# Designing an antibody Fv against CsgC

The target was the bacterial curli assembly protein CsgC: MNTLLLLAALSSQITFNTTQQGDVYTIIPEVTLTQSCLCRVQILSLREGSSGQSQTKQEKTLSLPANQPIALTKLSLNISPDDRVKIVVTVSDGQSLHLSQQWPPSSEKS

The starting Fv, numbered sequentially along each chain: VH: QVQLQQPGAEVVKPGASVRLSCKASGYTDTFPWINWVKQRPGQGLEWIGNILLGMSLINHNEKFKSKATLTADTSSSTAYMQLSSLTSDDSAVYYCARQDIEPEDEEYWGQGTTLTVSS VL: DVQMTQSPASLSVSVGETVTITCRASENIYMSLAWYQQKQGKSPQLLVYAASSLAAGVPSRFSGSGSGTQYSLKINSLQSEDFGSYYCQHYYNFIPTFGSGTKLEIK

Modelled complex:
Amino acid sequence: MNTLLLLAALSSQITFNTTQQGDVYTIIPEVTLTQSCLCRVQILSLREGSSGQSQTKQEKTLSLPANQPIALTKLSLNISPDDRVKIVVTVSDGQSLHLSQQWPPSSEKS
Amino acid sequence: QVQLQQPGAEVVKPGASVRLSCKASGYTDTFPWINWVKQRPGQGLEWIGNILLGMSLINHNEKFKSKATLTADTSSSTAYMQLSSLTSDDSAVYYCARQDIEPEDEEYWGQGTTLTVSS
Amino acid sequence: DVQMTQSPASLSVSVGETVTITCRASENIYMSLAWYQQKQGKSPQLLVYAASSLAAGVPSRFSGSGSGTQYSLKINSLQSEDFGSYYCQHYYNFIPTFGSGTKLEIK
């Protein structure tokens, strides 16, 4: 196994796997950890627009393995061009690991 | 860079209401929380509530739920806090502060509005 | 609701000393904790976020630590500009609460 190591993540991270068919978005936040954890996961999902609004908050404790992307949830959203969307994911083991990420990604980095 | 602009001072009479403003210049696309914080002279920081700028999510400290009303005007990127039925206990500095998903390497606070409730 | 207990309320120390300020949360806040410094008449300034990450431009003599319900801010080799008030703040669930503060004075 010699070539796939070029793609391996060297740090724990949250990524978003996004697919779109028309106005329907499937958004899958994933976490890839360098060590397994029993982690607290928080997911805030907000969409507001002309067709209404949705607001959900999920909190759960998950046993997450290391060294592979793990889907945390699956979000199916109808997103029109006028909609405002914010998805926030936080993953923490309550000890040394604390990750957070948002979708869509911010164009303003600090 | 986002900057938060607050008027420096407001003087109002007991029993009145006041609307404090917090204008976010340079803001673009992330819908940050704008937090409101009270500090009486010589006292600590007390969180009042927050509003997600550009969206409808509002949270309140239960202590301030009937005192403070949080709104925003998306077109002007301005958050507002209305304080009602003012008493001398409401005399304080009121800060607004931006928070995205984490406090970043730089967190932005307004310079605060000094509210004086005086007859 | 998460309650924050910050101690001590005040410290009288000399330049060059090392101090530790502590915060205890009433429940696990999963390292969603910040430390702020406030000078007289000024807005608070972020020192630490995520329990141990230093904000940009903050001197390395400041360090944050802790996990679960117990957190600390340590200031090594105090400088004259470090006197002022210090506050912890949790931001778990995007609903922040401040500790009561620690006033750090010259003695």

All structures and outcomes here came from computational predictions of the binding interface, not from measurements.

## Light-chain Tyr30 and the heavy-chain hydrophobic contacts

Given light-chain Y30S and N93D, the first variant was expected to fall far short of its parent, the starting design, in binding CsgC. Tyr30 had rested against target Arg40, Ser92 and Gly94, with backbone hydrogen bonds to Ser92 and His98, while Asn93 had hydrogen-bonded to target Gln42. The variant could not be placed reliably on the target. Losing the broad ring or adding a charge beside Gln42 could have been responsible.

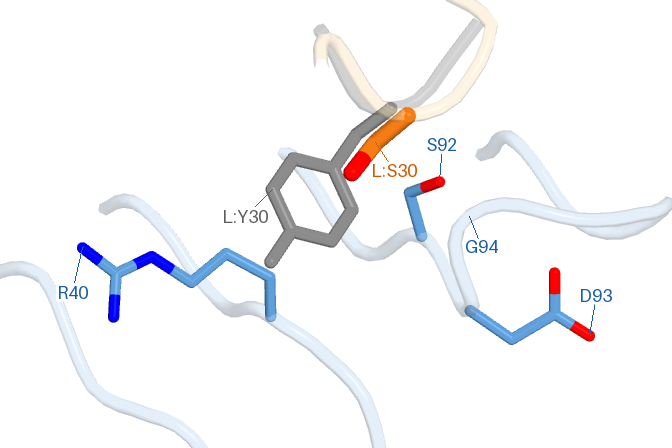
Light-chain Y30S laid onto the parent's pose near target Arg40, Ser92 and Gly94, with the old side chain gray, the new one orange and target residues blue. These views use one predicted model apiece and draw its polar contacts as dashes; some don't hold up in repeat predictions, and the text doesn't count them.

Heavy-chain T30Y with light-chain Y30F left the Fv a far weaker predicted binder. Heavy-chain Thr30 had made a backbone hydrogen bond to target Lys86 and touched Ser106. Again no dependable complex emerged. Phenylalanine kept the light-chain ring but lacked its hydroxyl, whereas the heavy-chain tyrosine added considerable bulk, and the two effects could not be separated.

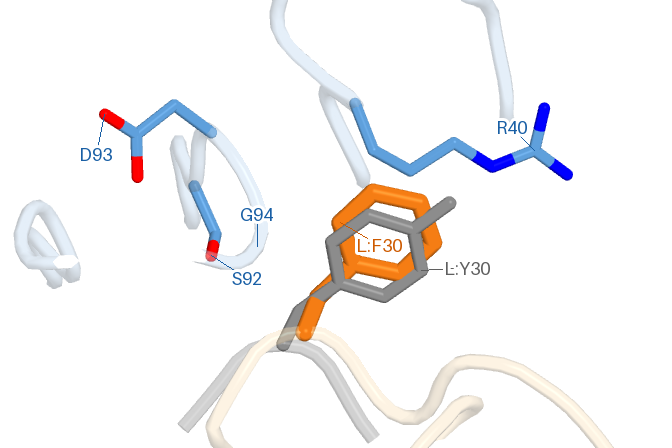
Light-chain Y30F beside target Arg40, Ser92 and Gly94.

For heavy-chain L57F and I101V, the prediction was that binding improved. Leu57 had touched only target Leu46, but Phe57 also reached Arg47, Gln53, Ser54 and Gln55. Val101 kept the contacts of isoleucine with target Val88, Ser100, Gln101 and Gln102. A flat ring can lie against the carbon portions of polar residues too, so its wider coverage seemed the likelier source of the gain, although the swaps came together. This variant became the parent.

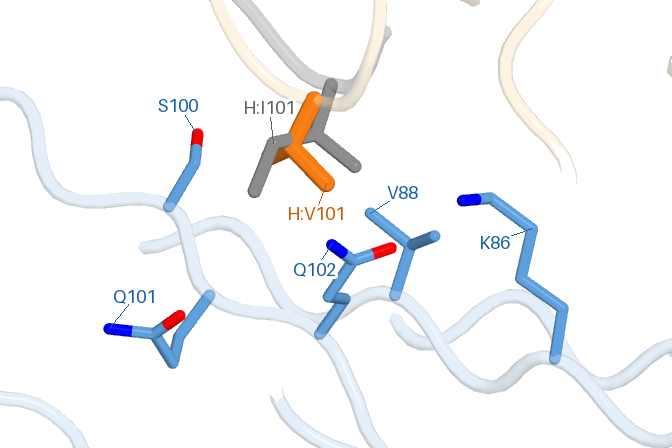
Heavy-chain I101V beside target Val88, Ser100, Gln101 and Gln102.

## Light-chain position 31 and heavy-chain CDR-H2

Heavy-chain E102D and light-chain M31A were expected to leave affinity about intact. Glu102 had hydrogen-bonded to target His98 and Ser100, which the shorter aspartate scarcely reached. Met31 had covered target Gly94, Gln95 and Ser96, while alanine kept only Gly94. New hydrogen bonds elsewhere may have compensated: heavy-chain Thr28 to target Ser107, light-chain Tyr92 to target Arg40, and a backbone bond between light-chain Asn93 and target Lys57. The parent was retained.

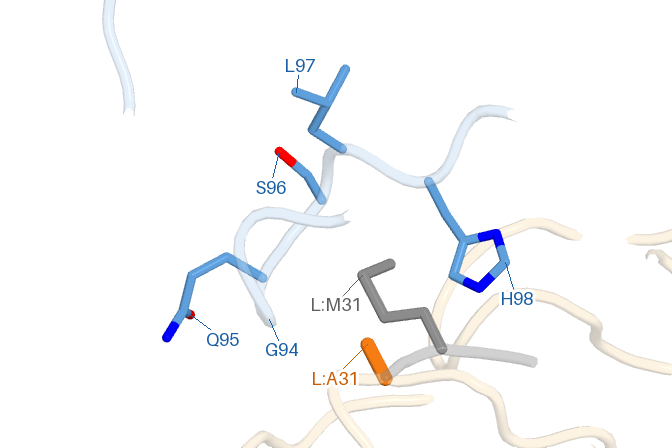
Light-chain M31A beside target Gly94, Gln95 and Ser96.

Given light-chain M31T alone, the variant was expected to surpass the parent in binding. Thr31 gave up methionine's contact with target Ser96 but stayed against Gly94 and Gln95, adding hydrogen bonds to Ser92 and His98 and a backbone bond to His98. Threonine carries a hydroxyl and a methyl close to the main chain, which apparently suited this polar patch. The swap was carried forward.

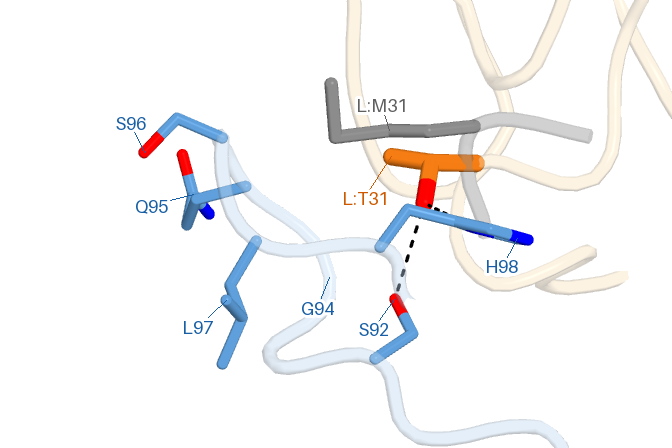
Light-chain M31T beside target Ser92, Gly94, Gln95 and His98.

Heavy-chain S56N with light-chain T31F made the Fv a much weaker binder in the prediction. Phe31 lay against target Gly94, Gln95 and Ser96, as methionine had, and lost threonine's hydrogen bonds to Ser92 and His98. Asn56 had backbone hydrogen bonds with target Glu48 and Gln53 but lacked serine's side-chain bond to Glu48. Each swap removed a bonded hydroxyl, so both may have contributed.

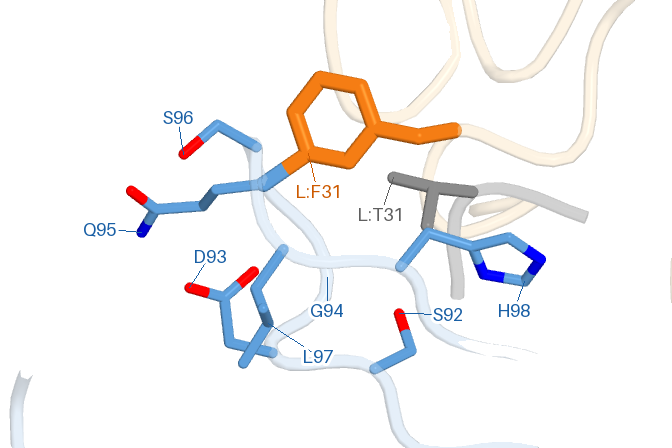
Light-chain T31F beside target Ser92, Gly94, Gln95, Ser96 and His98.

When heavy-chain F57V was tried, computed binding worsened. Valine still touched target Leu46 and Gln55 but no longer reached Arg47, Gln53 or Ser54, and a new contact between heavy-chain Phe31 and target Lys86 did not make up the difference. This single swap suggested that position 57 needed the ring's reach as well as its hydrophobicity.

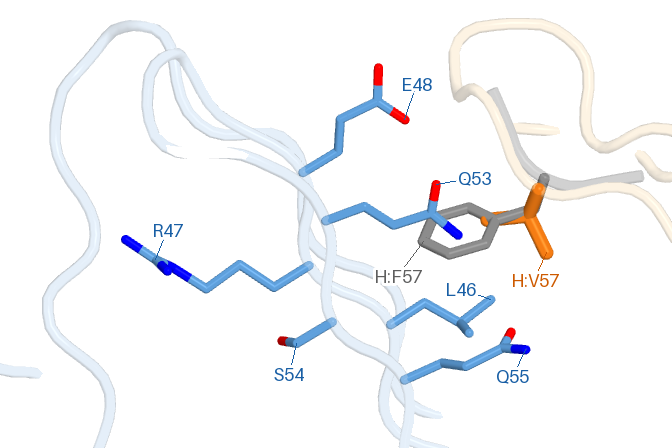
Heavy-chain F57V beside target Leu46, Arg47, Gln53, Ser54 and Gln55.

Light-chain T31N was expected to lower affinity for CsgC. Asparagine touched target Gly94 and hydrogen-bonded to the backbone of Gly94 and Gln95, replacing threonine's bonds to Ser92 and His98. Heavy-chain Phe57 also lost contact with target Gln55. Polarity alone seemed insufficient at position 31, where the particular bonding partners probably mattered. The parent kept Thr31.

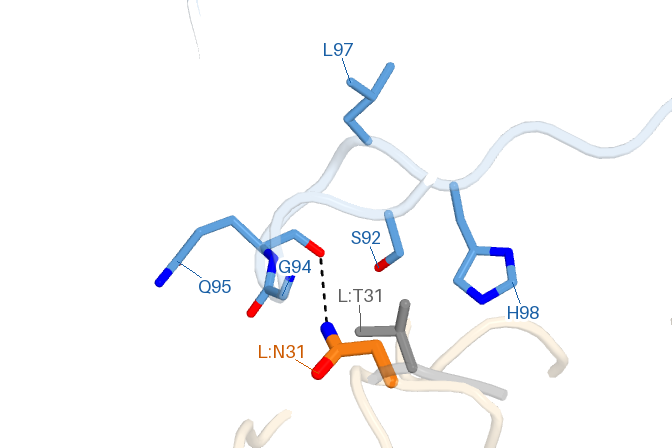
Light-chain T31N beside target Ser92, Gly94, Gln95 and His98.

## Heavy-chain loops facing charged target residues

Given heavy-chain G54A and D100Y, the variant was expected to bind far less well than the parent. Gly54 had only grazed target Arg84, while Asp100 had formed a salt bridge with target Lys86. No trustworthy bound arrangement was found. Neutral tyrosine could not preserve the charge pair, and alanine might have strained a loop shaped around glycine, but both explanations remained inferences.

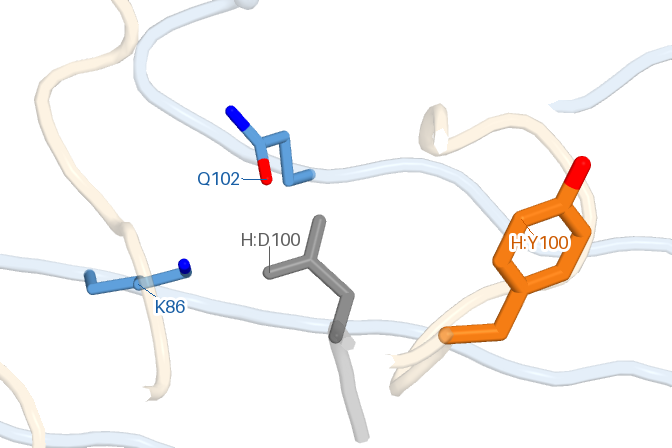
Heavy-chain D100Y laid onto the parent's pose near target Lys86 and Gln102.

Heavy-chain S56P and F57R left the Fv a far poorer predicted binder. Ser56 had bonded to target Glu48 through both side chain and backbone, and Phe57 had covered the patch around target Leu46. The new complex was too uncertain to interpret. Proline has neither a hydroxyl nor a backbone amide hydrogen, and arginine put a flexible, charged group where the ring had been, so either could have disrupted this loop's contacts.

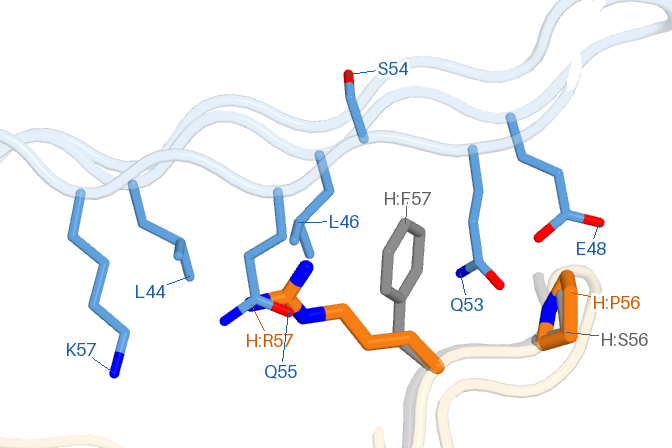
Heavy-chain S56P and F57R laid onto the parent's pose near target Leu46, Glu48, Gln53 and Gln55.

In the case of heavy-chain T28A, modelled binding roughly held. Thr28 had made only glancing contact with target Ser107 and Glu108 in this parent. Alanine sat against Ser107 and made a backbone hydrogen bond to Glu108, suggesting that the threonine side chain contributed little here. The swap was not kept.

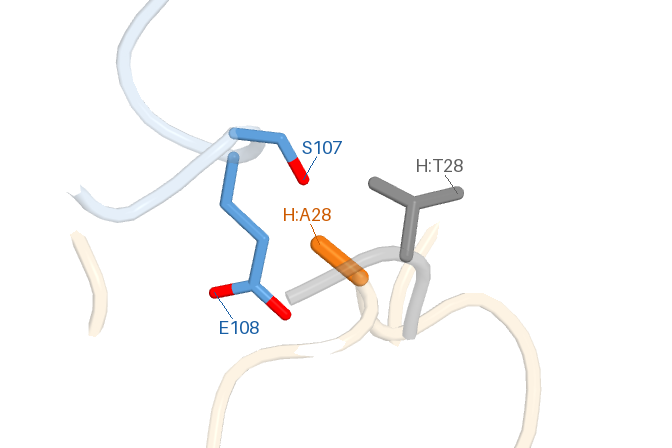
Heavy-chain T28A beside target Ser107 and Glu108.

## The loops over the target's strands

Heavy-chain D100E with light-chain S32H was expected to raise affinity. Glu100 preserved the salt bridge to target Lys86 with a longer side chain. Ser32 had hardly reached target His98, whereas His32 lay against Thr90 and His98 and hydrogen-bonded to Gln42. Light-chain Asn93 gained a backbone bond to target Gln42, while light-chain Tyr30 lost its own to target His98. Histidine's polar ring plausibly filled underused space, though neither swap was tested alone. Both passed into the new parent.

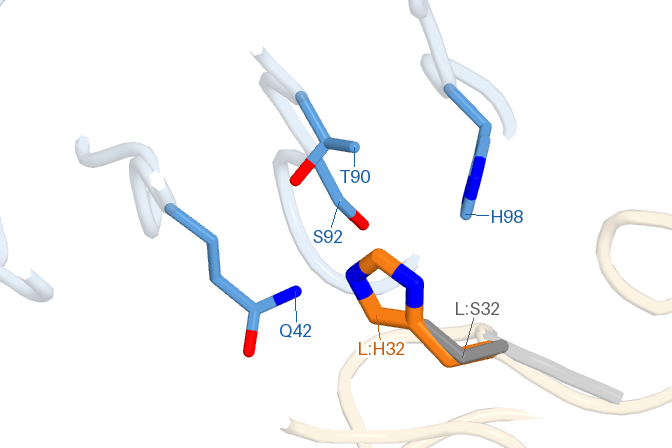
Light-chain S32H beside target Gln42, Thr90 and His98.

Given heavy-chain S56T and V101M, the variant was expected to fall far below this parent in binding. Thr56 kept serine's bonds to target Glu48, pressed against that residue and added a hydrogen bond to Gln53. Met101 touched target Leu44 instead of valine's partner, Val88. Elsewhere, heavy-chain Leu52 lost contact with target Lys86, and light-chain Asn93 and Phe94 lost their backbone bond and packing, respectively, with target Gln42. The long methionine may have unsettled the interface, outweighing any local gain at position 56.

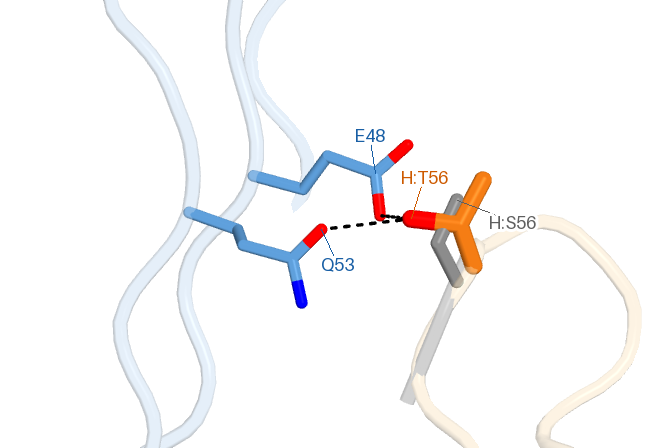
Heavy-chain S56T beside target Glu48 and Gln53.

Light-chain Y92I and F94V left a binder predicted to be far weaker. Tyr92 had hydrogen-bonded to target Arg40 and Glu59 and leaned on Gln42, while Phe94 had covered target Gln42, Ile43, Leu44 and Val88. Ile92 merely brushed Gln42, and Val94 only skimmed target Lys57. Light-chain His32 also lost its bond to Gln42, and heavy-chain Glu106 came near the like-charged target Glu108. The smaller branched side chains apparently could not span the distance that the rings had bridged.

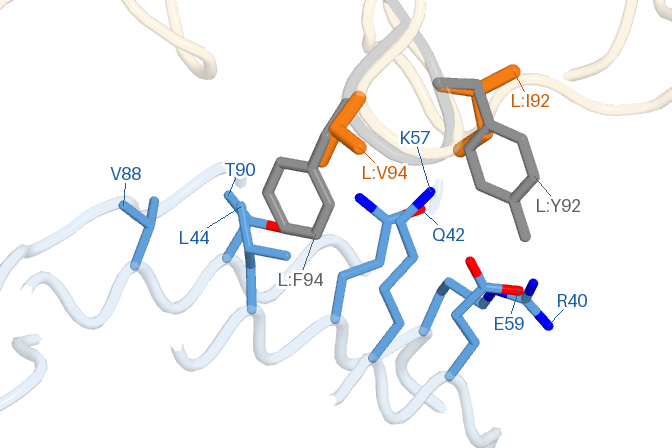
Light-chain Y92I and F94V beside target Arg40, Gln42, Leu44, Glu59 and Val88.

With heavy-chain V101I and light-chain A50L, predicted binding worsened greatly. Ile101 still touched target Val88, and Leu50, like alanine, touched target His98, so these contacts did not explain the drop. Elsewhere, light-chain Tyr30 gained contact with target Gly94, and light-chain Asn93 a hydrogen bond to target Gln42. However, heavy-chain Trp33 left target Leu46, and hydrogen bonds were lost from heavy-chain Glu104 to target Ser100 and from light-chain Thr31 to target Ser92. Added bulk may have shifted the fit, and the parent was retained.

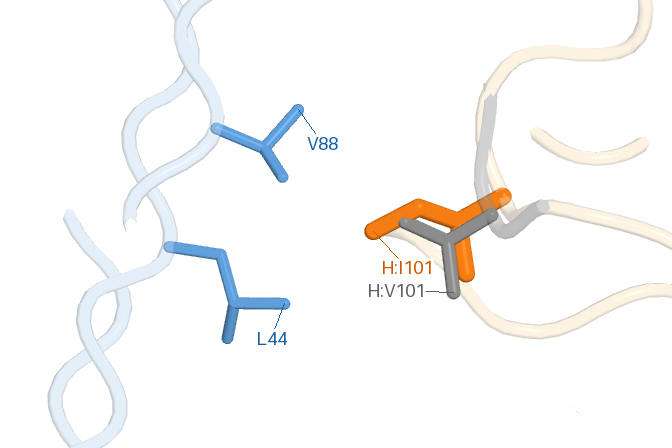
Heavy-chain V101I beside target Leu44 and Val88.

## The whole interface

The best design carried heavy-chain L57F, D100E and I101V with light-chain M31T and S32H. It was predicted to bind far better than the starting Fv, with a confidently modelled interface.

Its sequence was: VH: QVQLQQPGAEVVKPGASVRLSCKASGYTDTFPWINWVKQRPGQGLEWIGNILLGMSFINHNEKFKSKATLTADTSSSTAYMQLSSLTSDDSAVYYCARQEVEPEDEEYWGQGTTLTVSS VL: DVQMTQSPASLSVSVGETVTITCRASENIYTHLAWYQQKQGKSPQLLVYAASSLAAGVPSRFSGSGSGTQYSLKINSLQSEDFGSYYCQHYYNFIPTFGSGTKLEIK

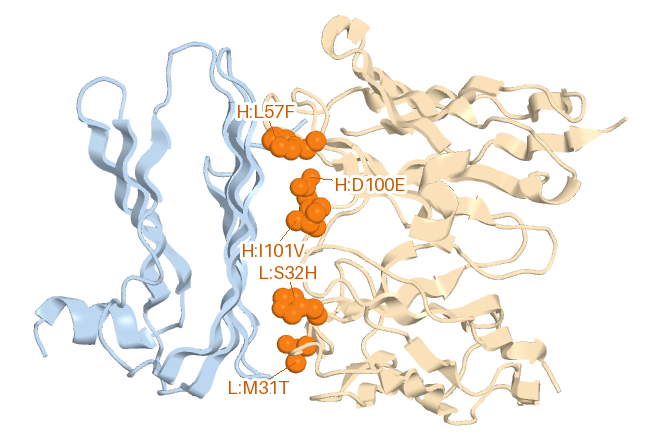
The final complex, with CsgC pale blue, the Fv pale orange and side chains that differ from the start as orange spheres.

On the heavy chain, the predictions favored an aromatic ring at 57 over the target's Leu46 patch and a small hydroxyl at 56 facing target Glu48. They also favored an acid at 100 paired with target Lys86 and a compact hydrophobic residue at 101 against target Val88.

On the light chain, they favored threonine at 31 bonding to target Ser92 and His98, histidine at 32 reaching target Gln42 and Thr90, and the rings of Tyr30, Tyr92 and Phe94 along the target strand from Arg40 to Leu44. The evidence was firmest for heavy-chain 57 and light-chain 31, where single swaps isolated the effect.

The changes to avoid, judged mostly from paired swaps, were shrinking those rings, removing the acid or the bonded hydroxyls, and enlarging heavy-chain 101 or light-chain 50. Overall, the predictions favored side chains that reached more of CsgC while leaving the main surrounding contacts in place.